User: The target is a phosphopantetheine-binding protein from Micrococcales.

Target sequence: MDQIEFMQLIEETLEAESGTLSYTDRLDEIDWDSLANISFIAEVDNRLGVTVNSEQLAKSLTIADLFDTIKVAIQAQ

Starting nanobody, numbered sequentially: QVQLQESGGGLVQAGGSLRLSCAASGSISNIHETDWDRQAPGKQRELVATIYNLGNTNYADSVKGRFTISRDNAKNTVYLQMNSLKPEDTAVYYCNAKKIDEYGNITDYWGQGTQVTVSS

A model of the two together, with the target as the first chain:
């Protein structure tokens, strides 16, 4: 999953328009909540067949941190 | 610009230990990932260990259980503790810092490398 595909996944999760989000955006300043966490875990598993670490996800501060959760999950396979 | 300075390499007997250090300076905000890579003579560079911004780690299968990556944020230094060293661990070890921009583009910064030689 590249940086374009990942941002599209985040846009879908938040129902955000394309081009309105940044990798440096803070999750606590956008509409990222516990439902978004659940949706993200499910969609990453569905698309990539990997399990995101829920503790790492809970500690994430930015969209870039969310991308790191995928990289860690892929390497843990 | 990010400047990385590796240290801690050297000659060690098989079964021994070394700790590598990677001290970062310059524009170090927004480093989201730091890696240790290694390159043995005549081989391609391989990823050894990764530490992410929030402290999660990954390791190559060949080093799992023997190597530990860690970070001291106060010193802006990333470490690689290498235990139970084997001759096949002989390589130049490189520190790599990755910065991510608002579009998800990655800029890589590399250290000079430090030689690790494991004798049998």

All structures and binding effects here are computed, not measured.

What do Asn53Thr and Tyr103Phe do to the nanobody?

Expert: Predicted affinity stays about the same. In CDR2, Thr53 loses asparagine's hydrogen bond to target Asp65, and Tyr52 loses its bond to target Gln75, so neither seems essential. In CDR3, Phe103 only grazes target Gln3 and Tyr23, as tyrosine does. The starting design remains the running best.

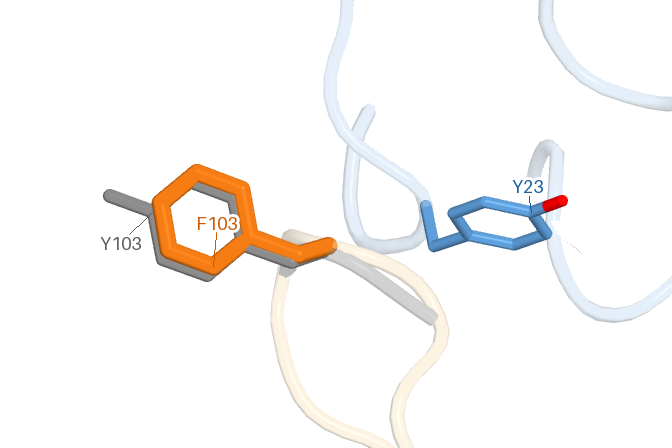
Tyr103Phe near target Tyr23, with the old side chain gray, the new one orange and target residues blue. Only one of the repeated predictions is pictured each time, with dashes for its possible hydrogen bonds; the discussion ignores those that don't recur across predictions.

User: What about Tyr52Val with Gly104Trp?

Expert: Predicted affinity falls sharply, and the mutant has no reliable docking position. Tyr52 lies against target Asp68, Lys71 and Val72, a surface valine is probably too short to cover. Tryptophan may also crowd the spot where Gly104 skims target Gln3 and Tyr23. Either could be responsible, and neither is kept.

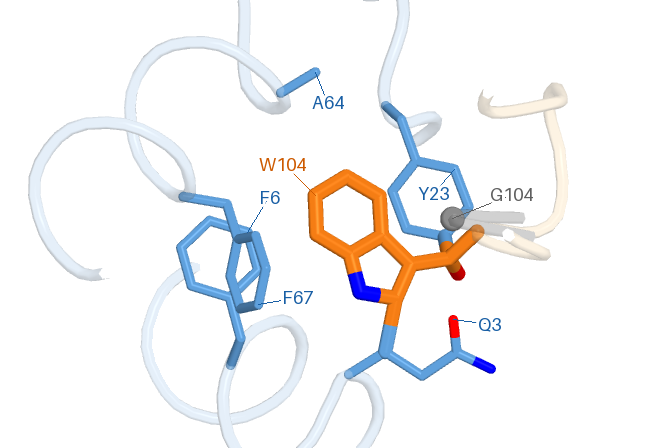
Gly104Trp with target Gln3, Phe6, Tyr23, Ala64 and Phe67.

User: And Ile100Val with Asn105Ala?

Expert: This pair lowers predicted affinity and is dropped. In the running best, Ile100 rests on target Tyr23 and Ala64, and Asn105 hydrogen-bonds to target Gln3. Valine trims the hydrophobic contact surface and alanine cannot make that side-chain bond, though the modelled complex is too uncertain to show which matters.

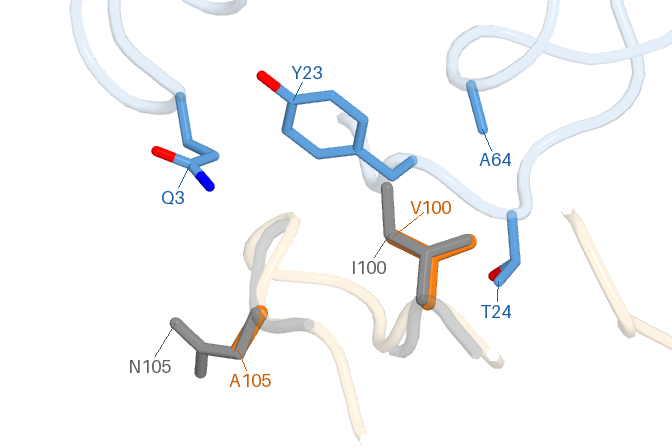
Ile100Val and Asn105Ala with target Gln3, Tyr23, Thr24 and Ala64.

User: How does Tyr52Arg with Asn53Pro fare?

Expert: Predicted affinity falls, with no dependable placement on the target. Arginine replaces the ring beside target Lys71 with a like charge, while proline removes the amide that bonds to target Asp65 and constrains the CDR2 backbone. Either could unsettle the loop, and both are discarded.

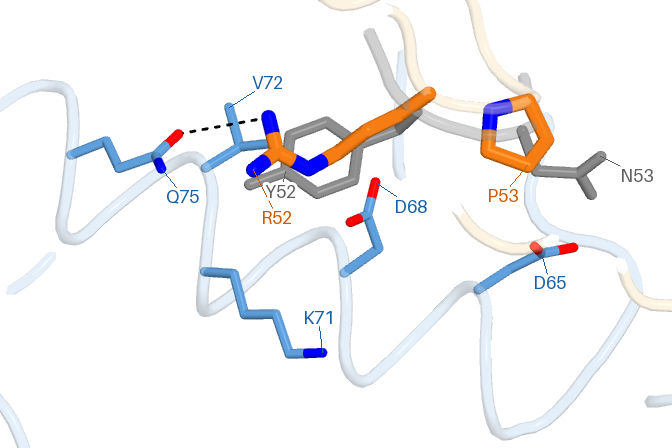
Tyr52Arg and Asn53Pro with target Asp65, Asp68, Lys71, Val72 and Gln75.

User: What happens with Leu54Pro and Asn56Arg?

Expert: There is a large fall in predicted affinity. Leu54 normally contacts target Lys59, Ser60 and Asp65, and Asn56 meets target Gln56. The mutant's placement is unclear, but proline may distort the turn, or arginine may be too long and positive near target Lys59. The starting design stands.

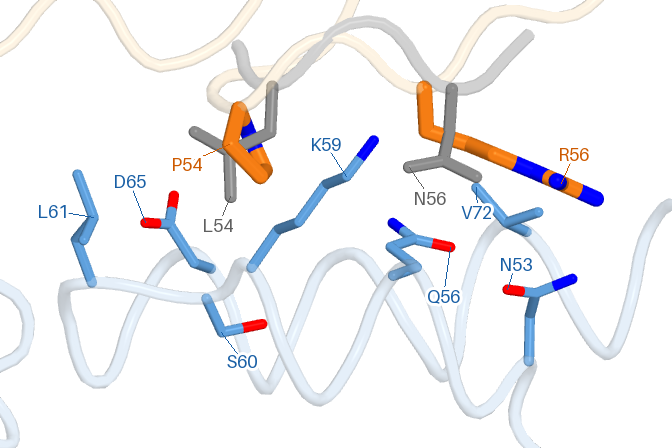
Leu54Pro and Asn56Arg with target residues including Gln56, Lys59, Ser60 and Asp65.

User: And Asn56Ala with Glu102Tyr?

Expert: Predicted affinity hardly moves, so neither carries forward. Ala56 still touches target Gln56. Tyr102 leans on target Ser22 in place of a hydrogen bond and keeps the backbone pairing with target Tyr23, which needs no particular side chain. The Tyr52 bond to target Gln75 and the Leu54 contact with target Lys59 disappear.

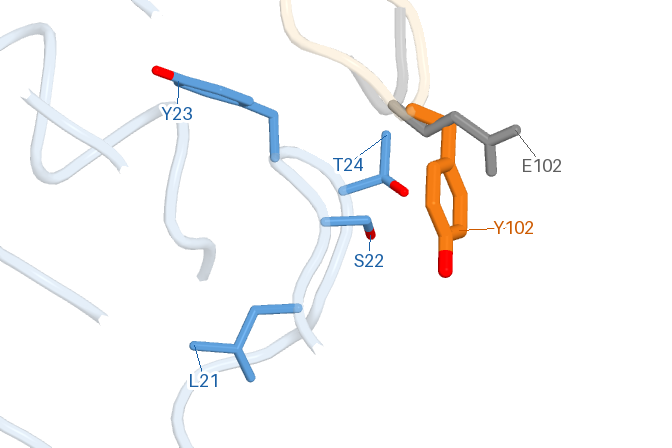
Glu102Tyr with target Leu21, Ser22, Tyr23 and Thr24.

User: What do Tyr103Ile and Gly104Leu do?

Expert: Predicted affinity falls steeply, leaving no trustworthy arrangement of the complex, and the pair is dropped. Both original residues only brush target Gln3 and Tyr23, so lost contacts explain little. Glycine may permit a turn or close approach that leucine cannot, although Ile103 could also contribute.

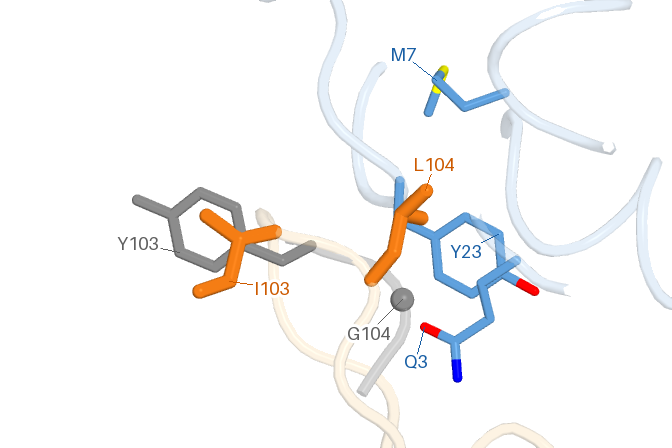
Tyr103Ile and Gly104Leu with target Gln3, Met7 and Tyr23.

User: How about Leu54Gly with Asn56Val?

Expert: Predicted affinity rises, making this mutant the running best. Gly54 keeps only a faint touch on target Lys59, while Val56 still meets target Gln56. Asn30 in CDR1 now contacts target Thr24, and Asn53 nestles against target Asp65. Tyr52 leaves target Lys71, and Tyr52 and Asn58 lose their bonds to target Gln75. A smaller, more flexible turn may let the nanobody settle differently.

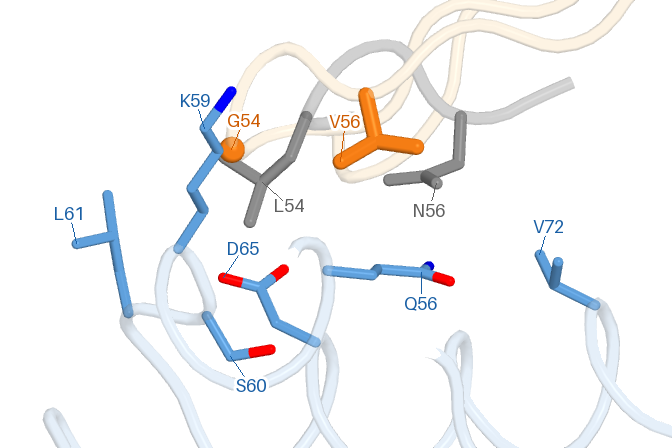
Leu54Gly and Asn56Val with target residues including Gln56, Lys59, Ser60 and Asp65.

User: What about Ile100Tyr with Asp101Leu?

Expert: Predicted affinity falls heavily, and no convincing pose emerges. Tyrosine may be too large for the space Ile100 fills by target Tyr23 and Ala64. Asp101 has only glancing contact with target Tyr23 and Thr24, but might help shape CDR3. Neither mutation is kept.

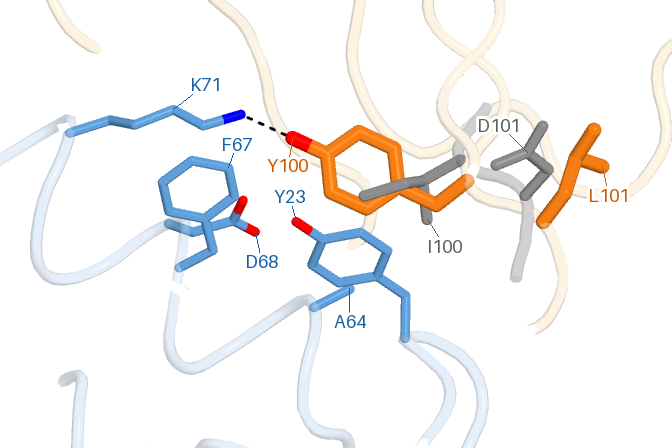
Ile100Tyr and Asp101Leu with target Tyr23, Ala64, Phe67, Asp68 and Lys71.

User: And Glu33Met with Val56Asn?

Expert: The fall in predicted affinity is large, and the pair is discarded. Methionine removes the CDR1 salt bridge to target Lys71, along with a like-charge approach to target Asp68. Asparagine replaces the branched side chain against target Gln56. With the mutant's position unresolved, the cause is uncertain.

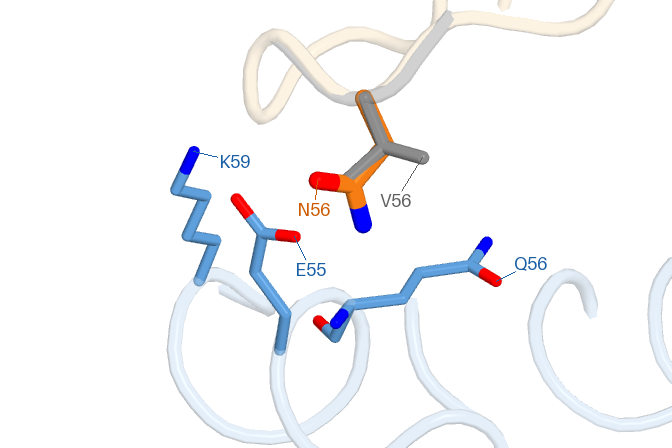
Val56Asn, laid onto the earlier design's pose, with target Glu55, Gln56 and Lys59.

User: What do Lys98Glu and Ile100Val do?

Expert: Predicted affinity rises, and both join the running best. Lys98 has no stable target contact, whereas Glu98 just reaches target Lys71, plausibly turning repulsion into attraction. Val100 holds target Ala64 but lets go of target Tyr23. Valine is tolerated here, which casts suspicion on Asn105Ala in the earlier pair, though the backgrounds differ.

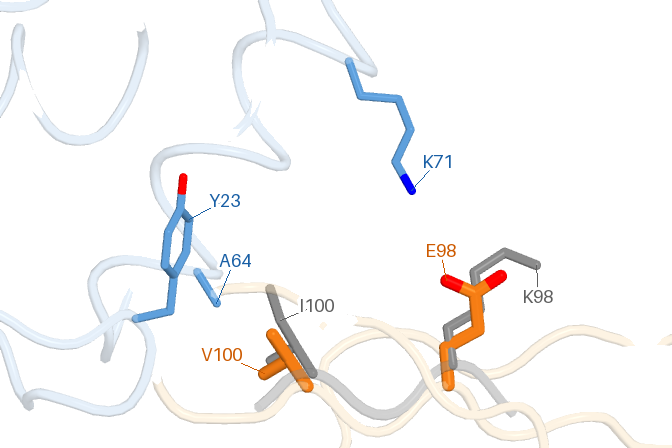
Lys98Glu and Ile100Val with target Tyr23, Ala64 and Lys71.

User: How does Asn53Arg with Gly54His fare?

Expert: Predicted affinity falls sharply, so neither is kept. Arg53 trades the hydrogen bond to target Asp65 for a salt bridge and bonds to target Thr62. His54 presses on target Lys59, and Val56 reaches target Val72. These added contacts do not explain the fall; bulk may strain the turn.

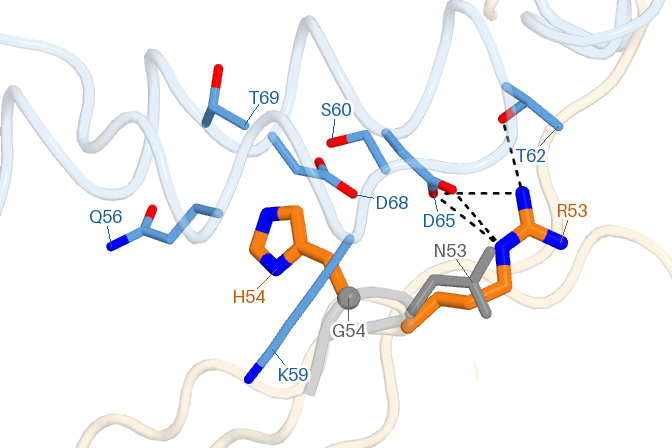
Asn53Arg and Gly54His with target residues including Lys59, Thr62 and Asp65.

User: And Asn58Gln with Glu102His?

Expert: Predicted affinity is essentially unchanged, as is the running best. Gln58 hydrogen-bonds to target Gln75, as Asn58 does in some models. His102 touches and bonds to target Ser22 while preserving the backbone pairing with target Tyr23. Similar interactions seem to earn a similar result.

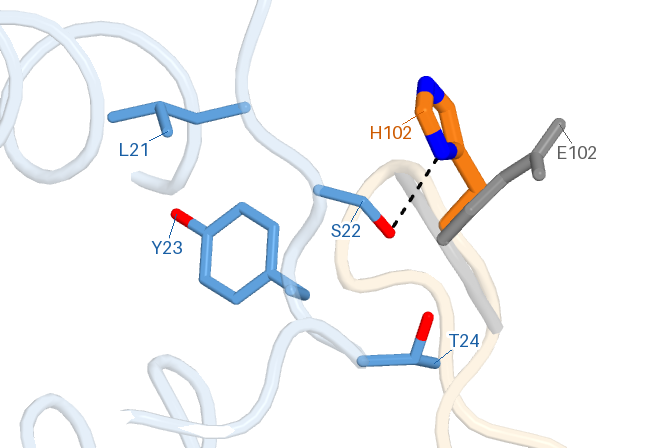
Glu102His with target Leu21, Ser22, Tyr23 and Thr24.

User: What about Glu33Met with Thr34Met?

Expert: Predicted affinity holds level, and neither is adopted. The methionines make no lasting target contact, nor does Thr34. Losing the salt bridge to target Lys71 may be offset by relieving repulsion from target Asp68. This points toward Val56Asn as the trouble in the earlier Glu33Met mutant.

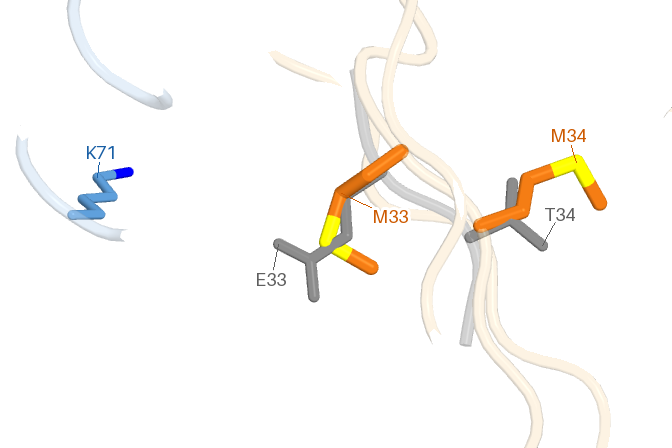
Glu33Met and Thr34Met with target Lys71.

User: What happens with Val56Thr and Glu102Val?

Expert: Predicted affinity rises, and this becomes the running best. Thr56 keeps valine's branched shape against target Gln56, adding a hydroxyl that may suit the polar surroundings. Val102 swaps a hydrogen bond to target Ser22 for side-chain contact and retains the backbone pairing with target Tyr23, whose extended geometry valine may favor. Their contributions cannot be separated.

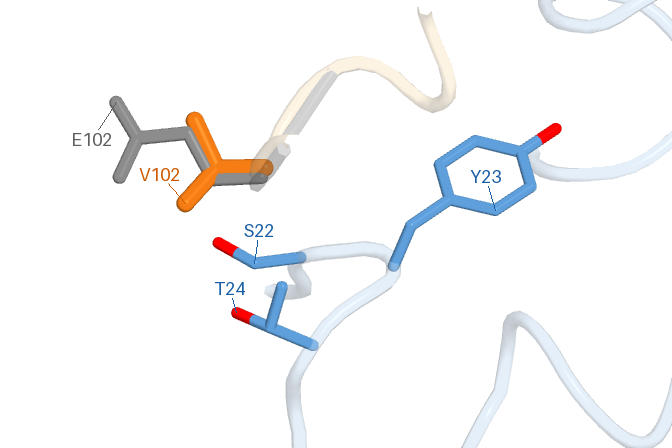
Glu102Val with target Ser22, Tyr23 and Thr24.

User: And Asn30Ser with Val102Ala?

Expert: Predicted affinity falls, so both are dropped. Ser30 scarcely reaches target Thr24, and Ala102 loses contact with target Ser22, though the backbone pairing survives. Val100 gains contact with target Tyr23, apparently too little to offset two shorter side chains along this target loop.

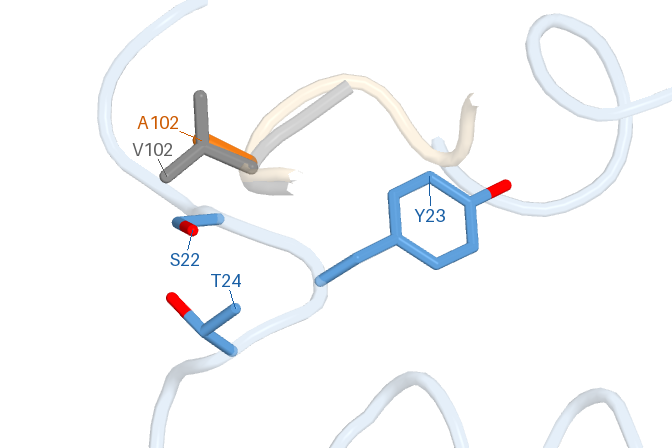
Val102Ala with target Ser22, Tyr23 and Thr24.

User: What do Thr56Asn and Asp101Thr do?

Expert: Predicted affinity falls steeply, without a credible docked structure, and neither is kept. Asparagine again replaces a branched residue against target Gln56. The starting design accommodates it, so any penalty may depend on context, such as Gly54. Losing Asp101, at the edge of target Tyr23 and Thr24, could instead disturb CDR3.

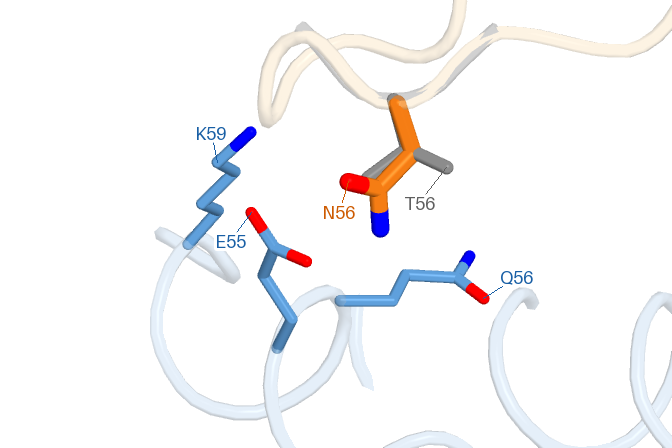
Thr56Asn, laid onto the earlier design's pose, with target Glu55, Gln56 and Lys59.

User: Which design is best overall?

Expert: The one carrying Leu54Gly, Asn56Thr, Lys98Glu, Ile100Val and Glu102Val. Its predicted affinity is far above the start's, and its interface is confidently modelled.

Its sequence is: QVQLQESGGGLVQAGGSLRLSCAASGSISNIHETDWDRQAPGKQRELVATIYNGGTTNYADSVKGRFTISRDNAKNTVYLQMNSLKPEDTAVYYCNAEKVDVYGNITDYWGQGTQVTVSS

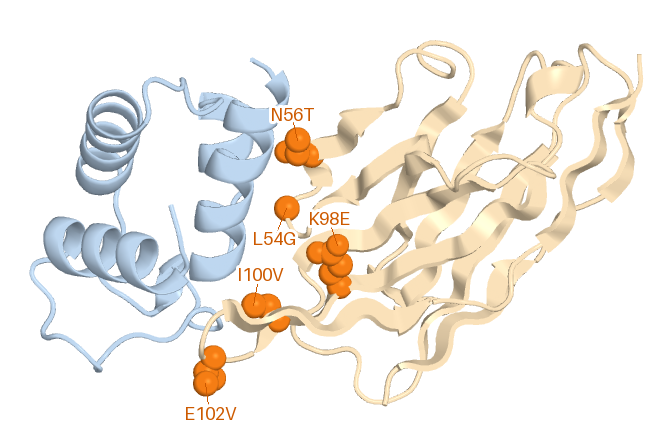
The final complex, with the target pale blue, the nanobody pale orange and side chains that differ from the start as orange spheres.

User: What does this target want from a binder?

Expert: Against the target's helices, the predictions favor His32 hydrogen-bonding to target Asp68, an aromatic Tyr52 over target Asp68 and Val72, and a compact polar Asn53 at target Asp65. They also favor glycine at nanobody position 54, a small branched Thr56 against target Gln56, an acidic Glu98 near target Lys71 and a modest hydrophobic Val100 on target Ala64.

Along the target's loop, they favor Asn30 reaching target Thr24, and Val102 covering target Ser22 while pairing backbones with target Tyr23. Target Gln3 is held by hydrogen bonds from Asn105 and the backbones of Tyr103 and Gly104. The salt bridge from Glu33 and the bonds to target Gln75 appear dispensable.

In the nanobody, the predictions argue against bulk at 100 or 104, large side chains or proline at 53 and 54, replacing Tyr52 or Asp101, shortening 30 and 102 together, and restoring Asn56 alongside Gly54. All of this comes from paired mutations, so each single-position preference remains an inference.